Designing a minibinder for a MarR family regulator

The target is a MarR family transcriptional regulator from Pseudomonadota. The site centres on one helix and the threonine just before it, flanked by arginines from a nearby loop, helix and strand.

Target sequence: MKIKPGLGELLRYLAELVDKGSEETYRNMNIRYRPRFTPVLRAMHEGAVTIQDVTAATRLTQGAVSQSVALMEQEGIVSRQQLSDGRSSALTLTPEGEALTRRLLSHWEAIFGAIATLEQDAGWPVMRSLETLIHCLETRGFQERIALASASSSVIGEQHAINRK

Starting binder, 67 residues: GLTLKERLVQFAKENVPDPENLSPEEHEDLIGAFMEWLHDNGELDDYTSDELDALDGSRDYVLEATR

Predicted complex (target, then binder):
Amino acid sequence: MKIKPGLGELLRYLAELVDKGSEETYRNMNIRYRPRFTPVLRAMHEGAVTIQDVTAATRLTQGAVSQSVALMEQEGIVSRQQLSDGRSSALTLTPEGEALTRRLLSHWEAIFGAIATLEQDAGWPVMRSLETLIHCLETRGFQERIALASASSSVIGEQHAINRK
Amino acid sequence: GLTLKERLVQFAKENVPDPENLSPEEHEDLIGAFMEWLHDNGELDDYTSDELDALDGSRDYVLEATR
Repeated sequence: MKIKPGLGELLRYLAELVDKGSEETYRNMNIRYRPRFTPVLRAMHEGAVTIQDVTAATRLTQGAVSQSVALMEQEGIVSRQQLSDGRSSALTLTPEGEALTRRLLSHWEAIFGAIATLEQDAGWPVMRSLETLIHCLETRGFQERIALASASSSVIGEQHAINRK
Repeated sequence: GLTLKERLVQFAKENVPDPENLSPEEHEDLIGAFMEWLHDNGELDDYTSDELDALDGSRDYVLEATR
């Protein structure tokens, strides 16, 4: 029996290849930047004000958003100001954060250009397909799909069940 | 004085019900909560961003330290 890498393993390696390339590019541009900040900066650019707003605008957990915000605050990219309700803090870009974001906007344009060449080489619409898969899994989760496949395999492959135990 | 990771372990013992069985998701939330706690106490600036970012890889350290 040949065991192939699962979907999760392939996606993690793909992410590593992309991140390595992005990090090398930031070094070549003399930009010290952590790619984990990108979803937070994007959300703030689009109007997110609080960690809750950023979390709602991304597919990250609040823990991951809190980690990135703390790092961004330590690096002088964002600051926090307590809102009048006393329960949450508004995130704002510092002047350094605004300058960084302006430099990053043209770089992000180039990244999407690079993704287009990757899609051309692969011969299929990778980004749209990934977005579709995410939606499918949000609608009907992977554990449910495994359960259905196991049930179907038992019915169809009863003669094969002994060999797969 | 305690190192940052030692402080994280102390925080985990006080704030996670079962830190010796910490899942990856629980670890992610732990680090987020710990950094928020450091911020609220005015201690976040006591550490570099490299030190804080390195906490992302601390799950095994926390699991081992809480056995």

All structures and binding outcomes here are computed, not measured.

At the start, the binder's helix 2 runs along the target helix, with E28 at target T61 and E36 at target R80. On binder helix 3, D50 and D53 meet target arginines R32, R34 and R36. Each step makes replacements in the running best binder and is compared with it.

Q: What does M35L/D53L do to the starting design?

A: Predicted binding is about the same, so the start remains the running best. L35 keeps methionine's contacts with target Q67 and A70. L53 still touches target L71 but gives up salt bridges to R34 and R36, and binder D50 loses target R32. Binder D56 picks up target R36, which may compensate.

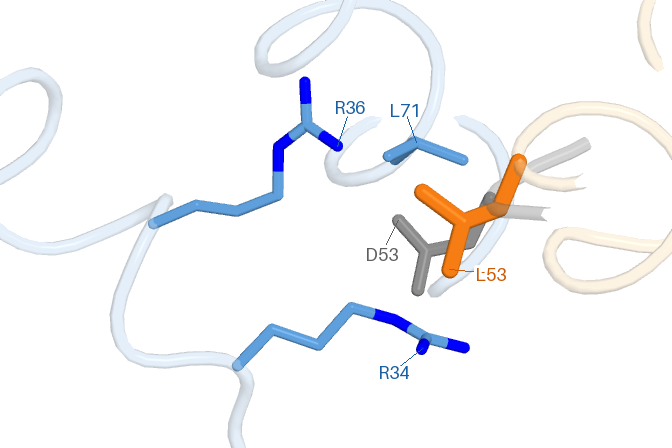
D53L beside target R34, R36 and L71, with the old side chain gray, the new one orange and target residues blue. The close-ups each come from a single predicted structure, whose polar contacts are dashed; the discussion ignores those that don't recur across predictions.

Q: How does E28H/I31V/E36K/D53N fare?

A: It is predicted to bind much more weakly, and has no reliable placement on the target. Three interface acids disappear, and lysine replaces the partner of target R80. Lost charge pairing is a plausible cause, though no single replacement can be blamed.

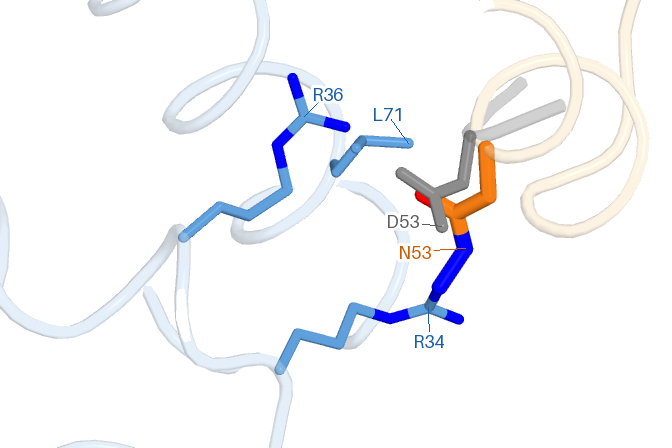
D53N with target R34, R36 and L71.

Q: What about E36Y/H39D/D45T/D50E?

A: This is far inferior by the score, and its position is uncertain. Tyrosine cannot reproduce E36's salt bridge to target R80, while aspartate may repel target E73, to which H39 hydrogen bonds.

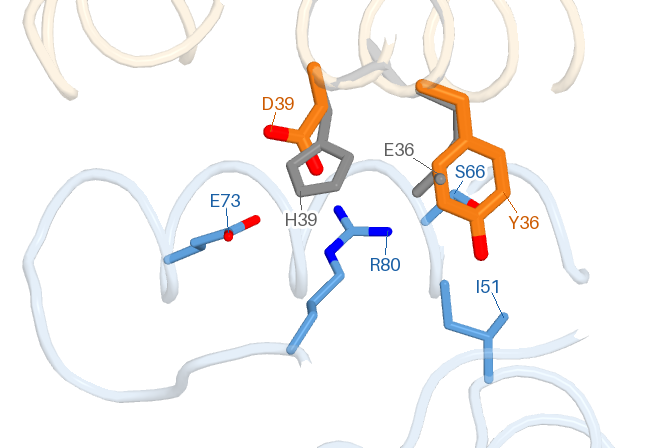
E36Y/H39D overlaid on the earlier design's pose, with target I51, S66, E73 and R80.

Q: What happens when E28D/I31V shortens two side chains?

A: Predicted binding is much stronger, and this becomes the running best. D28 keeps the hydrogen bonds to target T61 and Q67, but rests against G63 instead of A64. V31 still touches target Q67. Binder E25 gains contact with target T61, binder L44 trades target A70 for a backbone hydrogen bond to Q74, and binder H39 leaves target R80. The shorter pair may let the helix settle differently, but their contributions cannot be separated.

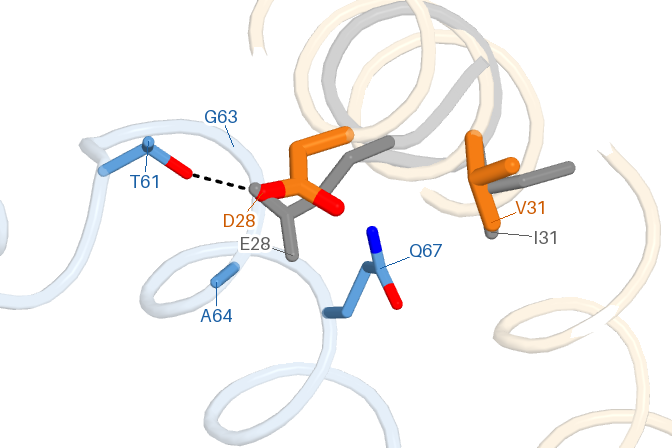
E28D/I31V with target T61, G63, A64 and Q67.

Q: Where does D29E/D45K lead?

A: By the score it is roughly level, and neither replacement is kept. D29 hydrogen bonds to the target backbone at G63, and the longer E29 also reaches Q62. Binder loop position 45 only grazes target Q74 with either charge.

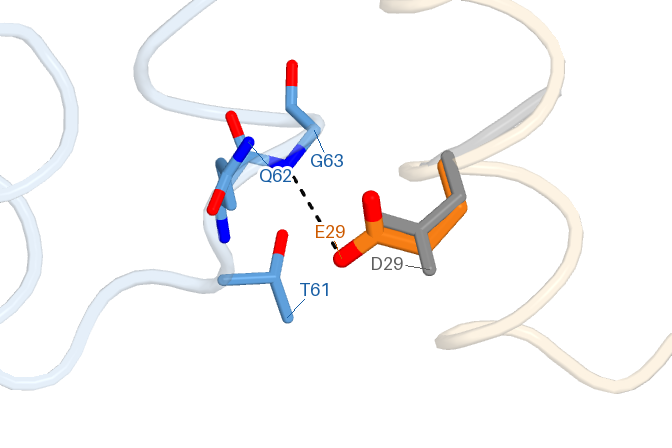
D29E with target T61, Q62 and G63.

Q: And D29E/D56S?

A: This design is predicted to bind more tightly, and both replacements carry forward. E29 again reaches the backbone of target Q62 and G63. Position 56 only skims target R36 and Q67, before and after. Comparison with the previous step suggests that the accompanying replacement matters, but the contacts do not show why.

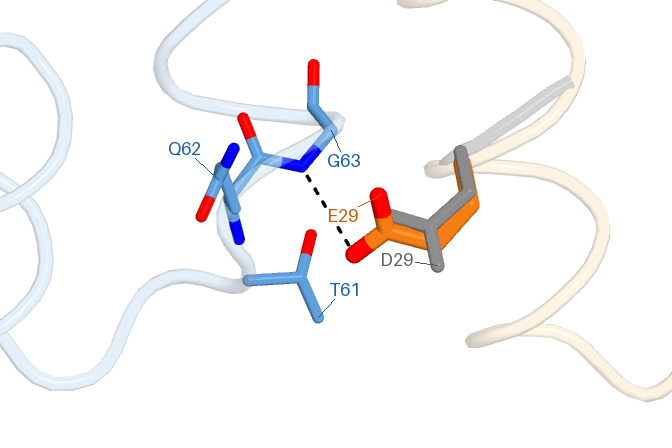
D29E beside target T61, Q62 and G63.

Q: What comes of D28I/E36D/D45V/S49R?

A: Predicted binding is far weaker, with no dependable arrangement of the complex. Isoleucine lacks the side-chain oxygen that bonds to target T61, and D36 may fall short of target R80. Binder S49 hydrogen bonds to target R34 and E75, where a bulky, positive arginine probably fits poorly.

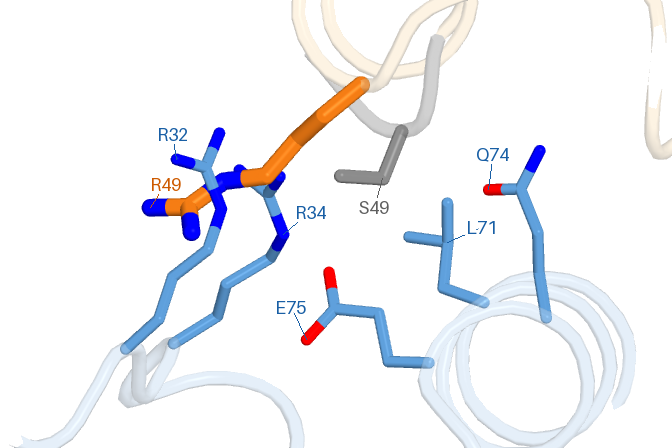
S49R overlaid on the earlier design's pose, with target R32, R34, L71, Q74 and E75.

Q: How does V16A/D28E/H39E/D45K compare?

A: It is superior by the score and becomes the running best. Restored E28 keeps the hydrogen bonds to target T61 and Q67 and regains A64. E39 loses histidine's hydrogen bond to target E73 and sits near that like charge, but leans against R80. Position 16 makes no lasting contact, and 45 stays marginal. Binder E36, L44 and S49 add packing against target S66, Q74 and L71, respectively. A closer overall fit may explain the gain.

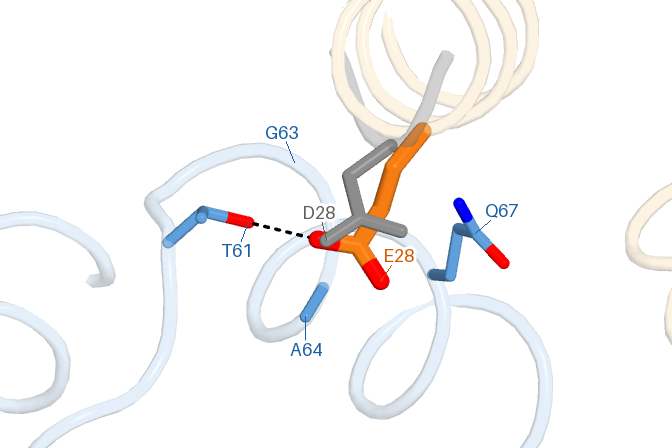
D28E with target T61, G63, A64 and Q67.

Q: What would you expect from E29Y/E39K?

A: The variant is predicted to bind much more weakly. K39 turns the like-charge encounter with target E73 into a salt bridge, but leaves R80. Y29 lies against target G63 without glutamate's hydrogen bond. Binder M35, E36 and L44 also lose packing. Apparently one attractive new pair cannot offset these losses.

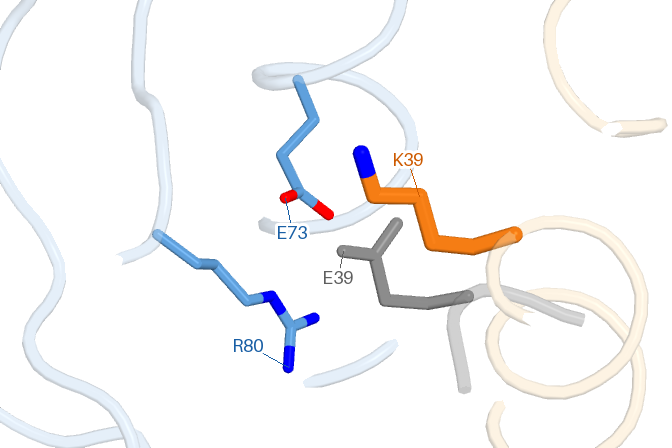
E39K with target E73 and R80.

Q: What is the effect of E36G/L52F?

A: It is far inferior by the score, and cannot be placed with confidence. Glycine removes the side chain that meets target S66 and R80, and tends to loosen helices. Phenylalanine may be too large where L52 meets target Q74.

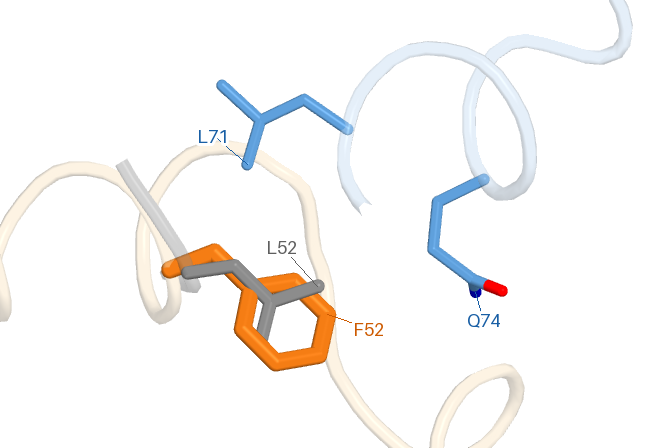
L52F overlaid on the earlier design's pose, with target L71 and Q74.

Q: And M35F/D46N?

A: Predicted binding hardly changes, and the running best stays. F35 covers the same target residues as methionine, Q67, A70 and L71, suggesting that this patch accepts different hydrophobic shapes. Neither residue at 46 makes steady contact.

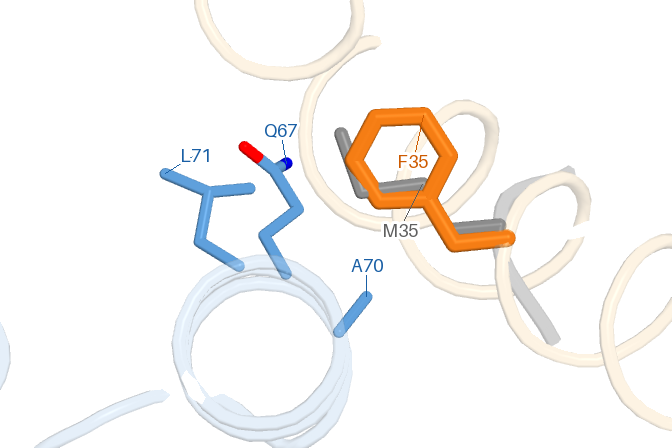
M35F with target Q67, A70 and L71.

Q: How does E25S/G32D/E39Q/Y61F do?

A: Predicted binding is much weaker, and the binding geometry is unresolved. Binder G32 lies just off target G63, S66 and Q67, so aspartate may crowd the helices. E39Q also removes a charge near target R80. Binder positions 25 and 61 have little or no contact to lose.

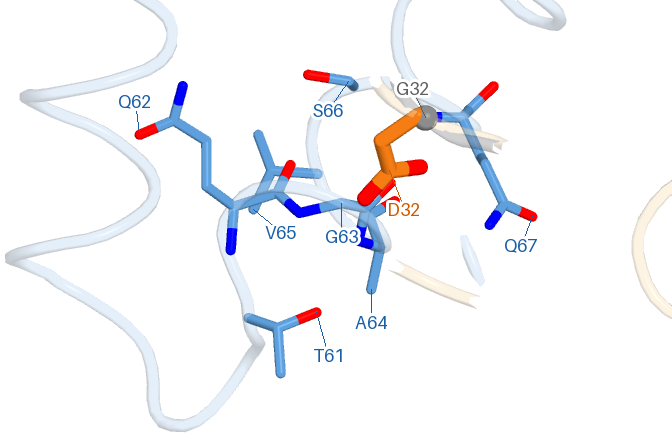
G32D overlaid on the earlier design's pose, with target residues T61 through Q67.

Q: What follows from A16Y/E28K/E39Q/T66S?

A: The result is far inferior by the score, with no trustworthy pose. Lysine probably cannot replace E28's fit at target T61 and A64, and losing two acids may hurt at this arginine-rich site. Binder positions 16 and 66 have no steady target contact beforehand.

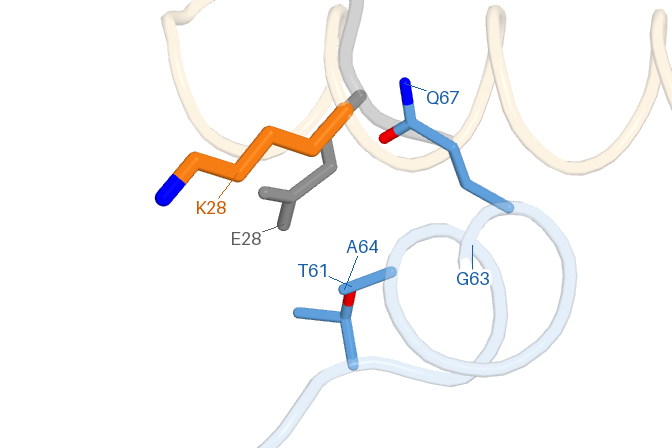
E28K with target T61, G63, A64 and Q67.

Q: What about L44V/Y47L/L52F/S56N?

A: This variant is predicted to bind far more weakly, and its placement is doubtful. Binder L44, Y47 and L52 all engage target Q74 through packing or backbone hydrogen bonds, so reshaping them together may undo that fit. S56 only brushes target Q67.

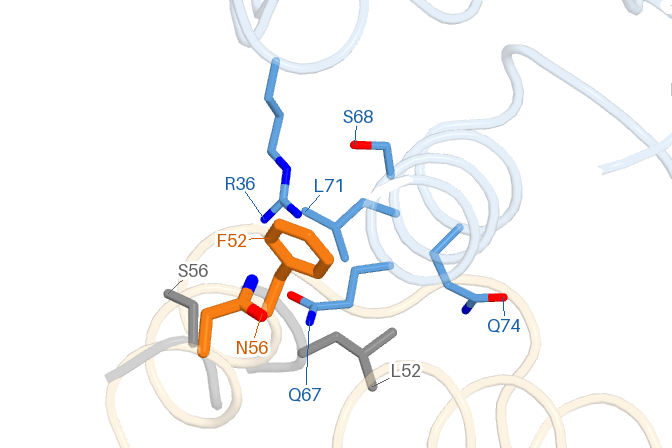
L52F/S56N overlaid on the earlier design's pose, with target R36, Q67, S68, L71 and Q74.

Q: Where does E25Y/E29H land?

A: Predicted binding is weaker. Y25 makes fuller contact with target T61 than glutamate does, but H29 loses the hydrogen bond to target G63. That backbone may prefer a carboxylate partner, consistent with E29Y.

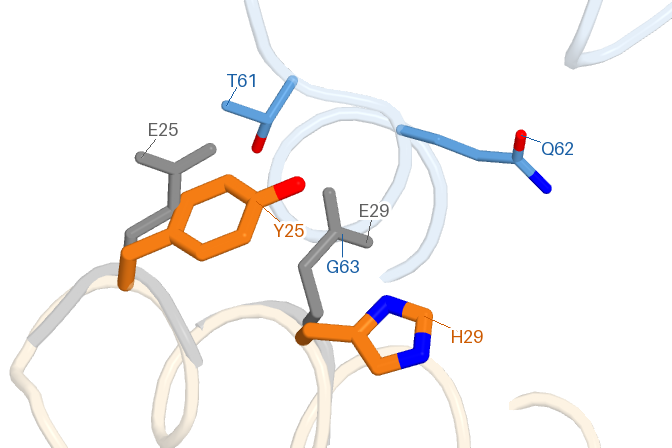
E25Y/E29H with target T61, Q62 and G63.

Q: What does G32L/E36Q do?

A: By the score it is much inferior, and no convincing complex emerges. Leucine adds bulk where the helices approach closely, and neutral glutamine cannot form a salt bridge with target R80. Either could be responsible.

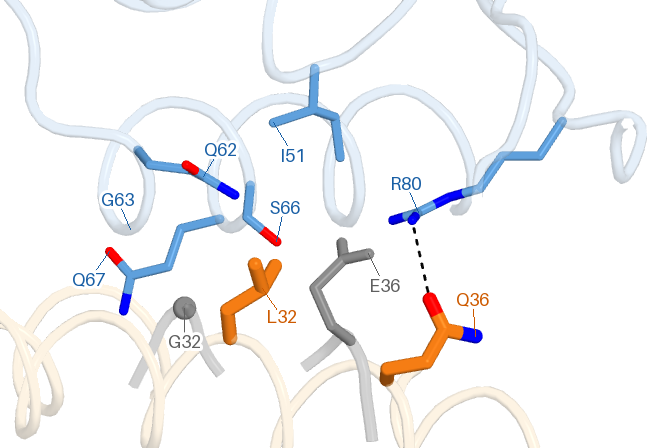
G32L/E36Q with target I51, Q62, G63, S66, Q67 and R80.

Q: How does K45R/L52I fare?

A: It is predicted to bind much more weakly. R45, like lysine, scarcely reaches target Q74. I52 keeps target Q74 and adds L71, but binder M35 loses target L71, and binder L44 loses its packing and hydrogen bond with target Q74. Isoleucine branches nearer the backbone and may disturb its neighbours, though this step does not isolate it.

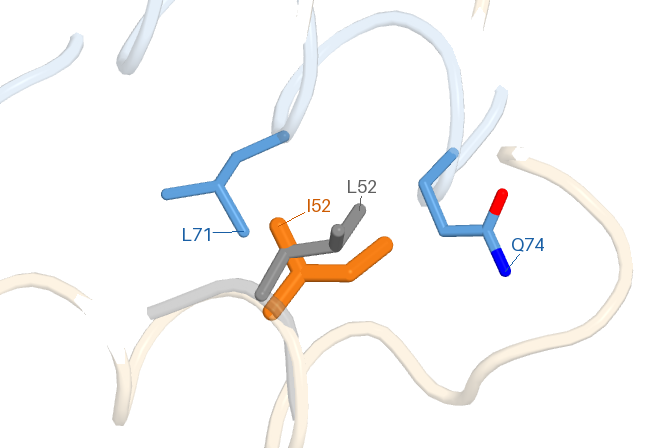
L52I with target L71 and Q74.

The best design overall comes from the eighth step and is predicted to bind much more tightly than the start. It carries V16A/D29E/I31V/H39E/D45K/D56S, with position 28 back at glutamate, and its interface is modelled with confidence.

Final binder: GLTLKERLVQFAKENAPDPENLSPEEHEELVGAFMEWLEDNGELKDYTSDELDALSGSRDYVLEATR

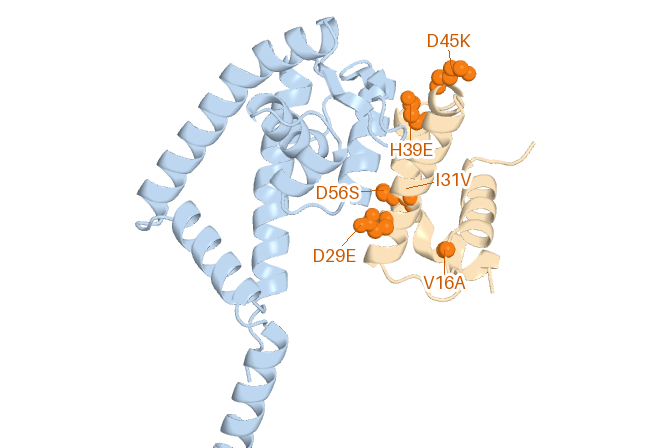
The final complex, with the target pale blue, the binder pale orange and side chains that differ from the start as orange spheres.

The predictions favor acidic side chains around a hydrophobic centre. On binder helix 2, that means acids at 28 and 29 for target T61 and the G63 backbone, and glutamate at 36 for target R80. Between them, the best design has valine at 31, glycine at 32 and methionine at 35, where leucine and phenylalanine also appear tolerated. Further along, the predictions favor keeping binder L44, Y47 and L52 around target Q74, and a small polar S49 at target R34 and E75. Binder D50 and D53 pair with the target's arginines, although D53 seems replaceable when another acid reaches target R36.

The predictions disfavor variants with bulk at binder position 32, positive charge at 28, 36, 39 or 49, a ring at 29, or a replacement for E36 or L52. Each of these comes with other replacements, so the warnings are inferences from combinations.